User: The target is a beta/gamma crystallin 'Greek key' domain-containing protein from Clupeocephala: MSATDMNRGRIVFYEERNFQGRSWDCSGDCADMSSYMNRCHSCRVERGCFMVYDRTNYMGNQYFMRRGEYHRGSYRIRIYERENFGGQMYELMDDCDNIMDRYRMNSFMSCNVMDGHWLMYEQPMYRGRQMYMRPGEYRNFTNMGSSGGMRFMSMRRIMDSYY

The starting design is a 92-residue minibinder: MEEQKLIIYLPDLNGDDIFDESAEDIEEFLAALVYLARQGYPTVEILDENGNKIEELDHDEFKKMLKKLIEKAIEKHPEIKEELEELKKAVQ

Computed backbone of the complex, before any changes:
Amino acid sequence: MSATDMNRGRIVFYEERNFQGRSWDCSGDCADMSSYMNRCHSCRVERGCFMVYDRTNYMGNQYFMRRGEYHRGSYRIRIYERENFGGQMYELMDDCDNIMDRYRMNSFMSCNVMDGHWLMYEQPMYRGRQMYMRPGEYRNFTNMGSSGGMRFMSMRRIMDSYY
Amino acid sequence: MEEQKLIIYLPDLNGDDIFDESAEDIEEFLAALVYLARQGYPTVEILDENGNKIEELDHDEFKKMLKKLIEKAIEKHPEIKEELEELKKAVQ
């Protein structure tokens, strides 16, 4: 994650929901938060406004945050090589910019979204058609979409629900 | 063009089943949809439980659908009405 300070502000990030757990506060811009936090479940903008990015170096999705409190759910997804949760399985709790490269999978045909809300993309680097996935079971991608199925190559967490 | 398309899978589209979820779960779901509506997708496809397209919405139609979903959620979960009203305002 990274953030830009748009108005001489202060933002506090928390590892757990409801502003609990380890915290890290920021005034000014931050290009890389990953050295101090692997996970952020809540944050509070105490002063000013921030543009929060879900990748380092001000890349990825943008979340405009005014003064206020922001919550994020936990994130856990299991991805499977074959339909109906068959074959090789991997569990993720973070974004993945290239599923096939990271996990060396030949295919990705089903998943179980255990926690959090996700966007699944047909191309690497969060490009192409995208499918929103809420917690639940997705047993076969070949019959989804208007073009005779979907194939996902990257995925991203929806870390901020309405901002 | 397809890079700007959002696809939403709603397996319990037959109306009321999605609103039988807990207040916490429905609020999280609608908040995620509000986030997506604010991203400005020109095309949103809705899929049924079998993965078949049942609807294709433009940006404005998606926002209108989302406001209706929030209104129904308020009817089913009056205990979080204030939170859901704030979500409805955020759709714009």

Where do they meet?

Expert: The binder's first strand pairs with the target strand spanning Gln130 to Tyr132. Its first helix covers target His117, Tyr132 and Ile158, and its second strand meets the target's Met144 loop. All structures and binding outcomes here are computed predictions, not measurements.

User: Binder Glu2 touches target Arg129, and Val34 grazes target Tyr162. Is the target predicted to be bound less tightly after Glu2Asp and Val34Ile?

Expert: No, about equally tightly. Neither replacement holds a lasting contact, and the start remains the working design.

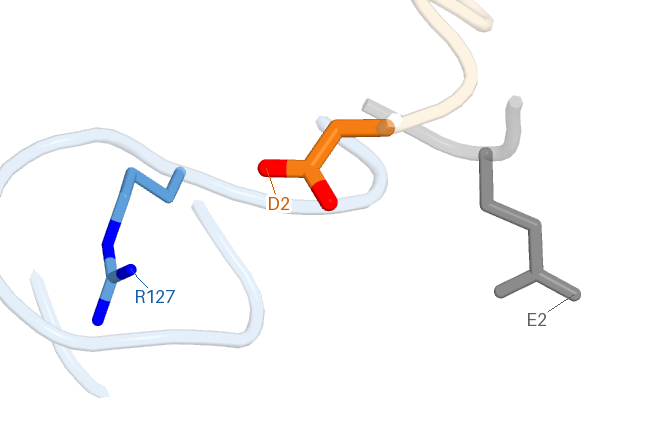
Glu2Asp near target Arg127, with the old side chain gray, the new one orange and the target blue. The close-ups each come from a single predicted structure, whose polar contacts are dashed; a bond that most other predictions lack is treated as absent in the text.

User: Binder Ile7 pairs with the target strand and touches its Met131, while Leu36 meets target Leu119, Tyr132 and Ile158. Is predicted binding lost with Ile7Tyr and Leu36Ala?

Expert: Yes, it declines sharply, and the mutant cannot be placed reliably. Tyrosine may crowd the strand, or alanine may leave a hydrophobic gap. Neither is kept.

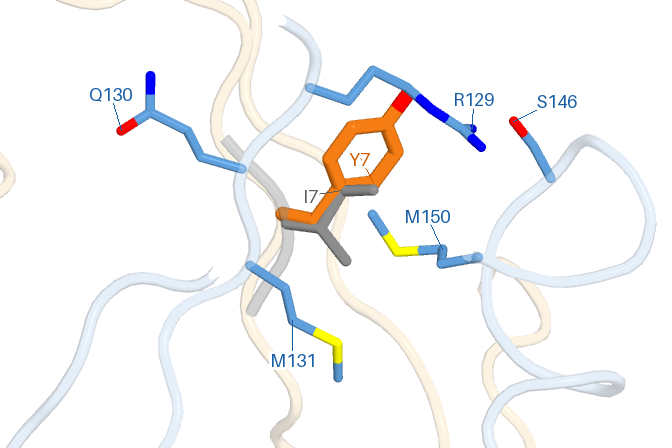
Ile7Tyr overlaid on the earlier pose, beside target Gln130, Met131 and Met150.

User: Binder Glu21 forms a salt bridge with target Arg134, and Ala32 rests against target His117 and Tyr132. Is weaker binding predicted with Glu2Gln, Glu21Gln and Ala32Gln?

Expert: No, comparable binding is expected, so none is retained. Gln21 hydrogen-bonds to target Arg134, perhaps substituting for the bridge, and Gln32 adds a hydrogen bond to target Ser161.

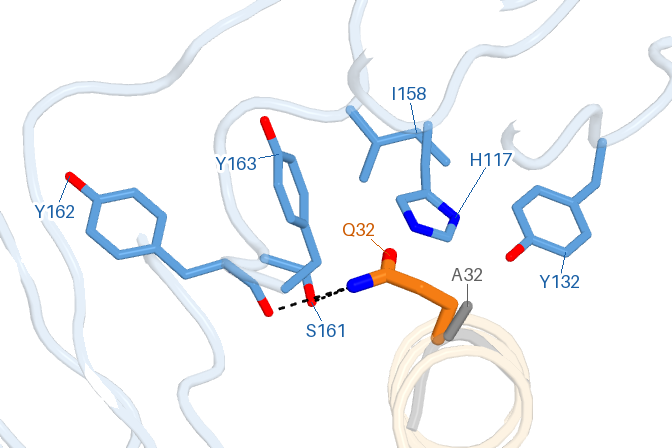
Ala32Gln with target His117, Tyr132 and Ser161.

User: Binder Glu3 touches target Gly128, whereas Arg38 has no regular partner. Identify the predicted impact of Glu2Lys, Glu3Lys and Arg38Lys.

Expert: Predicted binding strength is essentially unaffected, and the working design stands. None of the lysines engages the target, though binder Gln4 takes over the Gly128 contact.

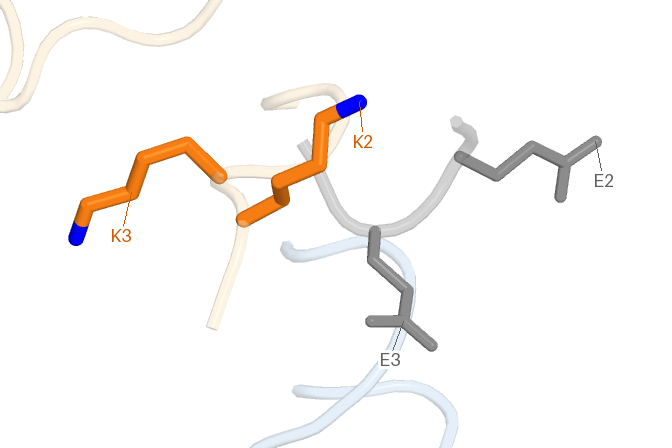
Glu2Lys and Glu3Lys on the binder.

User: Tyr35, on the binder's first helix, lies against target Ile158 and Asp160. Claim: a mutant with Glu2Lys, Glu3Lys, Tyr35Lys and, away from the interface, His59Leu matches the working design in predicted binding. True or false?

Expert: True, approximately, so it is set aside. The binder shifts, and its Lys35 meets target Phe64, possibly offsetting the lost contacts.

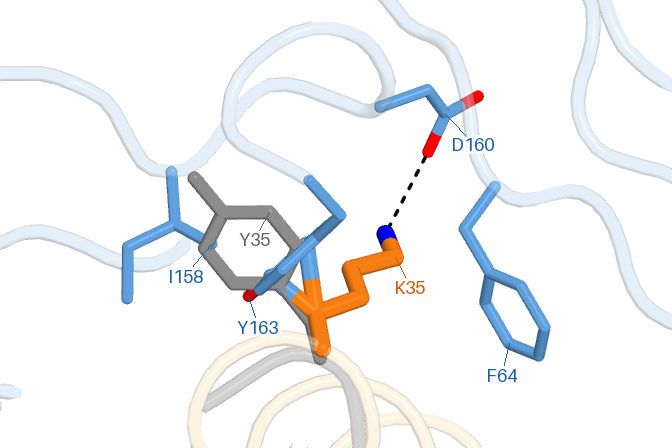
Tyr35Lys with target Phe64, Ile158 and Asp160.

User: Leu47, on the binder's second strand, touches target Met144 and Gly145. Is modelled binding looser after Tyr35Ile and Leu47Gln?

Expert: No, it is about as tight, and neither is adopted. Ile35 contacts target Phe64 and Ile158, while Gln47 hydrogen-bonds to the target's Gly145 backbone. Both positions seem adaptable.

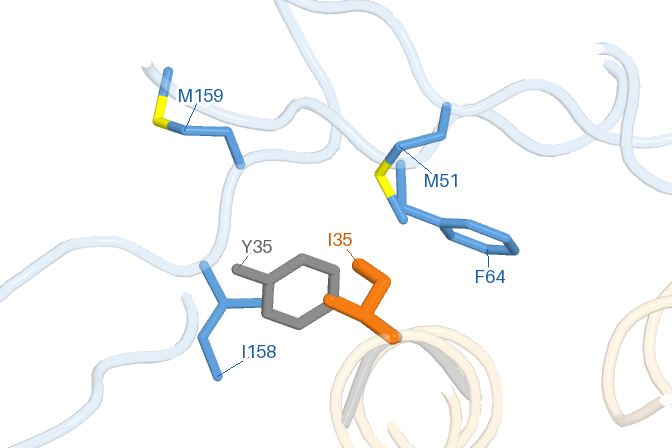
Tyr35Ile with target Phe64 and Ile158.

User: Back at the binder loop touching target Gly128 and Arg129, is predicted binding lost with Glu2Trp and Glu3Asn?

Expert: No, it is preserved. Neither new residue settles on the target, suggesting this end contributes little. The working design is unchanged.

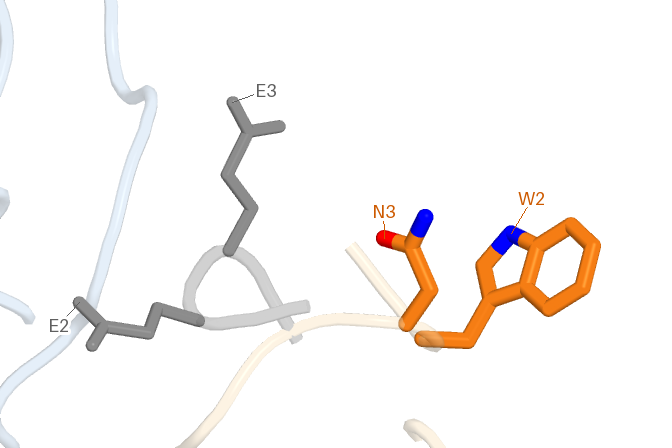
Glu2Trp and Glu3Asn on the binder.

User: Binder Gly15, in a loop, lacks a stable target partner, as does Arg38. Would one expect Gly15Ser with Arg38Lys to bind less well?

Expert: No, similar binding is expected. Neither finds a partner, and neither carries forward.

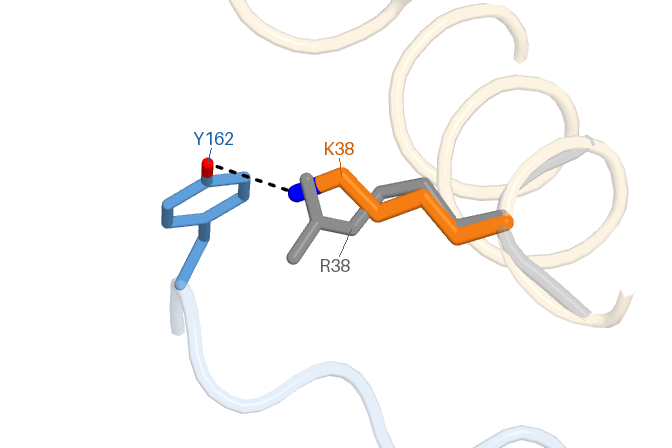
Arg38Lys near target Tyr162.

User: On the binder's first helix, Glu27 makes no lasting contact, Phe29 meets target Tyr132 and Arg134, and Ala31 brushes target Tyr162. What is the impact of Glu27Leu, Phe29Trp, Ala31Ser and Arg38Lys?

Expert: Predicted binding strength increases, making this the working design. Leu27 and Ser31 lie against target Tyr163, Trp29 keeps phenylalanine's partners, and Lys38 skims target Gln62. Covering the target's aromatic tail may help, though no mutation can be credited alone.

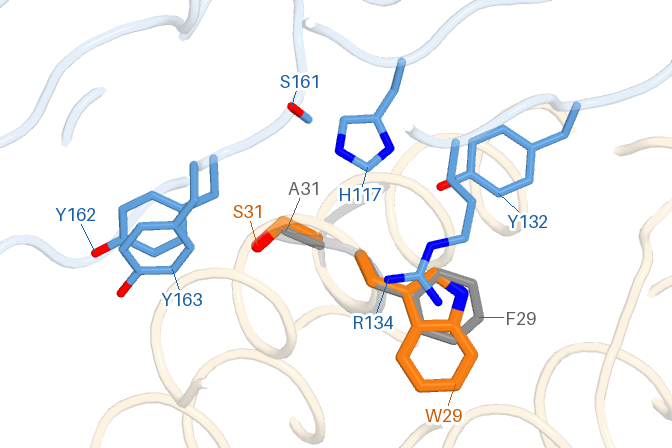
Phe29Trp and Ala31Ser with target Tyr132, Arg134 and Tyr163.

User: Binder Glu2 now forms a salt bridge with target Arg129, and Leu6 only grazes the target strand. True or false: Glu2Asp with Leu6Ile leaves predicted binding about equal?

Expert: False; it improves, and both are kept. Asp2 touches target Arg129 without the bridge, while Ile6 fits against target Gln130, Met131 and Tyr132. Branched isoleucine suits strands and is the likelier contributor, since the earlier Glu2Asp mutant showed no gain.

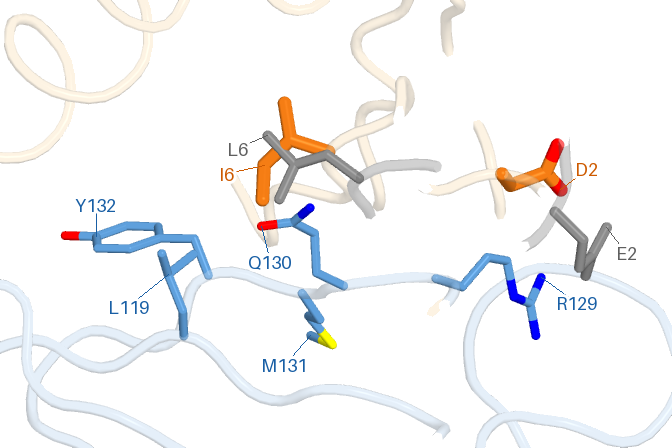
Glu2Asp and Leu6Ile with target Arg129, Gln130, Met131 and Tyr132.

User: Binder Glu21, Ser31 and Leu47 contact target Arg134, Tyr163 and the Met144 loop respectively; Glu82 has no partner. Is predicted binding less tight after Glu21Asp, Ser31Thr, Leu47Tyr and Glu82Tyr?

Expert: Yes, less tight, so they are dropped. Asp21 keeps the salt bridge, but Thr31 trades target Tyr163 for Ser161. Tyr47 leaves target Met144 and hydrogen-bonds to Gly145, which loses its backbone bond to binder Gly51. Either rearrangement could be responsible.

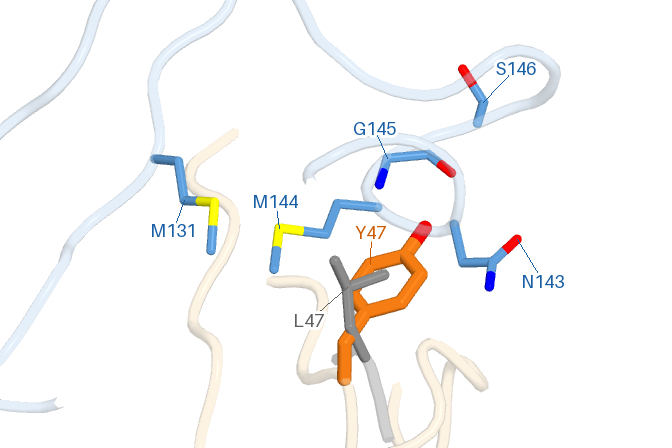
Leu47Tyr with target Met144, Gly145 and Ser146.

User: Binder Leu33 and Leu36 both press against target Tyr132. Is binding predicted to be lost with Leu33Trp and Leu36Ser?

Expert: Yes, it falls steeply, leaving no trustworthy placement, and both are discarded. Both mutants that shrink Leu36 fare badly, suggesting its hydrophobic bulk matters, although each also introduces a large aromatic that could clash.

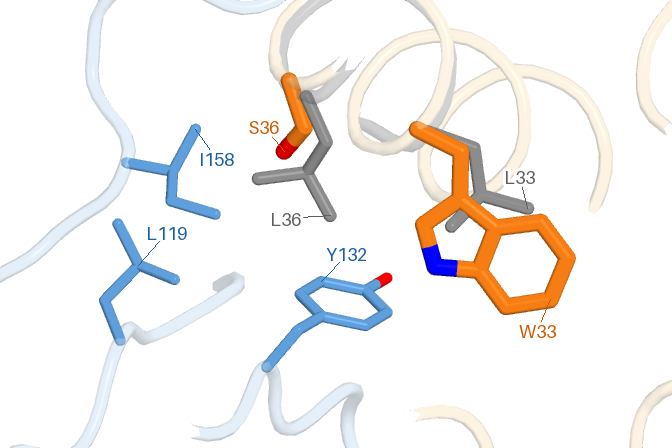
Leu33Trp and Leu36Ser overlaid on the earlier pose, with target Leu119, Tyr132 and Ile158.

User: Binder Ile7 makes backbone hydrogen bonds with target Gln130 and Tyr132, Tyr9 touches target Tyr138, and Glu28 brushes target His117. Would weaker binding be predicted with Ile7Pro, Tyr9Ile and Glu28Asp?

Expert: No, far better binding is predicted, and this becomes the working design. Pro7 and Ile9 both contact target Met131. Asp28 forms a salt bridge with target Arg17 and a hydrogen bond with Tyr163, and binder Val34 reaches target Tyr162. Proline cannot donate a backbone hydrogen bond, but the new contacts together may outweigh the lost pairing.

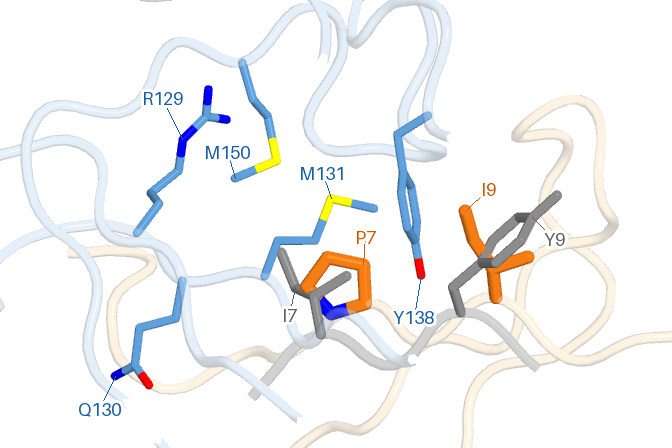
Ile7Pro and Tyr9Ile with target Met131, Tyr138 and Met150.

User: Binder Leu47 rests on target Met144, and Glu86, on the third helix, just reaches target Tyr162. Identify the impact of Leu47Ile and Glu86Ser.

Expert: Computed binding strength is about the same, so neither stays. Ile47 keeps its partner, and Ser86 hydrogen-bonds to the target's Tyr162 backbone. The binder's first strand gains contacts while its opening loop loses some, perhaps an even trade.

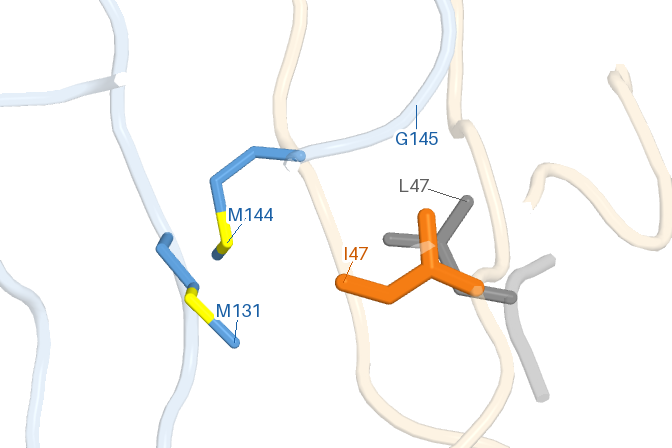
Leu47Ile with target Met131, Met144 and Gly145.

User: Binder Glu21 pairs with target Arg134, Glu24 has no partner, and Ala90 touches target Tyr162. Claim: Glu21Arg, Glu24Lys and Ala90Leu leave predicted binding about equal. True or false?

Expert: False; it is far worse, and the working design stands. Arg21 sits near target Arg134 and Lys24 near target Arg66, so charge repulsion is plausible. Leu90 meets target Phe64 instead, and binder Leu27 and Asp28 lose their contacts with target Tyr163.

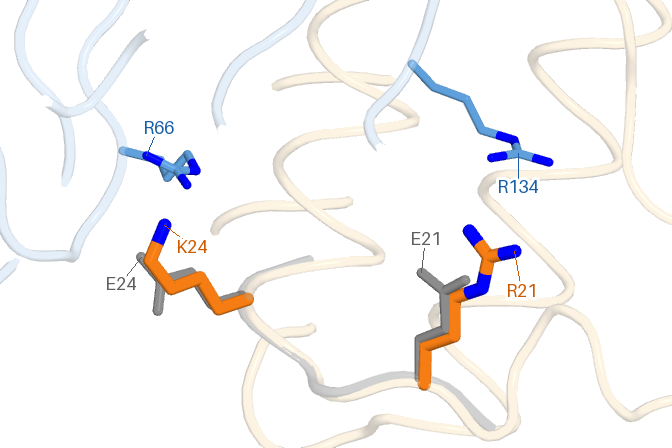
Glu21Arg and Glu24Lys with target Arg134 and Arg66.

User: Binder Trp29 lies against target His117 and Arg134, Lys38 touches target Tyr162, and Glu24 remains unpartnered. Is predicted binding lost with Glu24Lys, Trp29Gln and Lys38Arg?

Expert: No, it is gained, and all are kept. Gln29 retains tryptophan's contacts and hydrogen-bonds to target Tyr132 and Arg134. Arg38 hydrogen-bonds to target Tyr162, and binder Pro7 gains a backbone bond to target Tyr132. These polar links may explain the gain. Lys24 merely grazes target Tyr163, and its tolerance here points toward Glu21Arg or Ala90Leu in the previous decline.

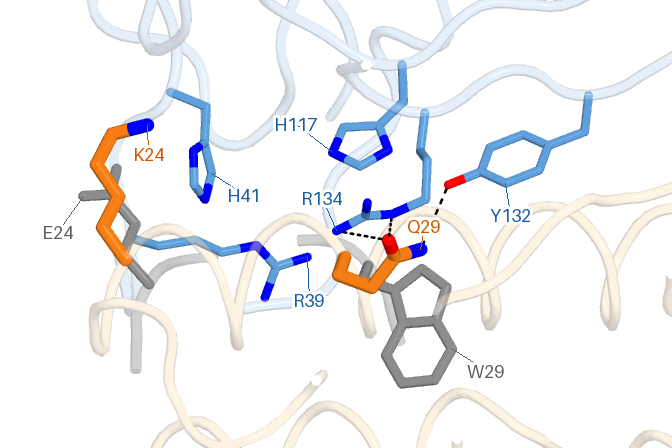
Trp29Gln and Glu24Lys with target His117, Tyr132 and Arg134.

User: Which design is best overall?

Expert: This last one, predicted to bind far better than the start: MDEQKIPIILPDLNGDDIFDESAKDILDQLSALVYLARQGYPTVEILDENGNKIEELDHDEFKKMLKKLIEKAIEKHPEIKEELEELKKAVQ

It carries Glu2Asp, Leu6Ile, Ile7Pro, Tyr9Ile, Glu24Lys, Glu27Leu, Glu28Asp, Phe29Gln and Ala31Ser, with position 38 back to arginine.

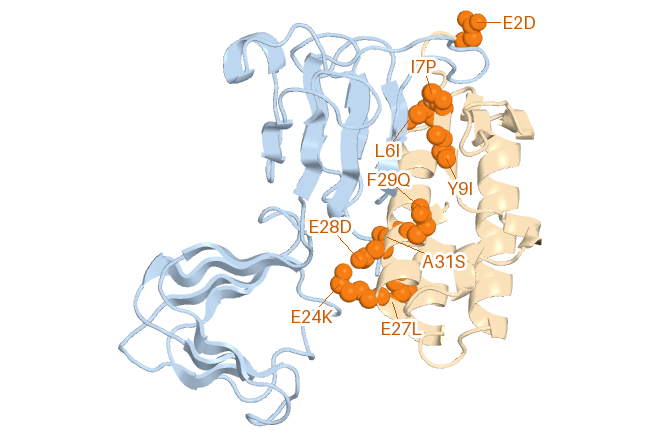
The final complex, with the target pale blue, the binder pale orange and changed side chains as orange spheres.

User: What does this target want from a binder?

Expert: The predictions favor compact hydrophobic side chains at binder positions 6 to 9, against target Met131 and Tyr132, with Leu36 also covering Tyr132. They favor polar partners for the target's arginines: binder Asp28 for Arg17, and Glu21 and Gln29 for Arg134. They also favor enclosing target Tyr162 and Tyr163 with binder Leu27, Ser31, Val34 and Arg38. Binder positions 2 and 3 appear permissive.

The predictions argue against a positive charge at binder position 21, and against shrinking Leu36 while adding bulky aromatics at 7 or 33. Because every mutant combines mutations, these single-position preferences remain inferences.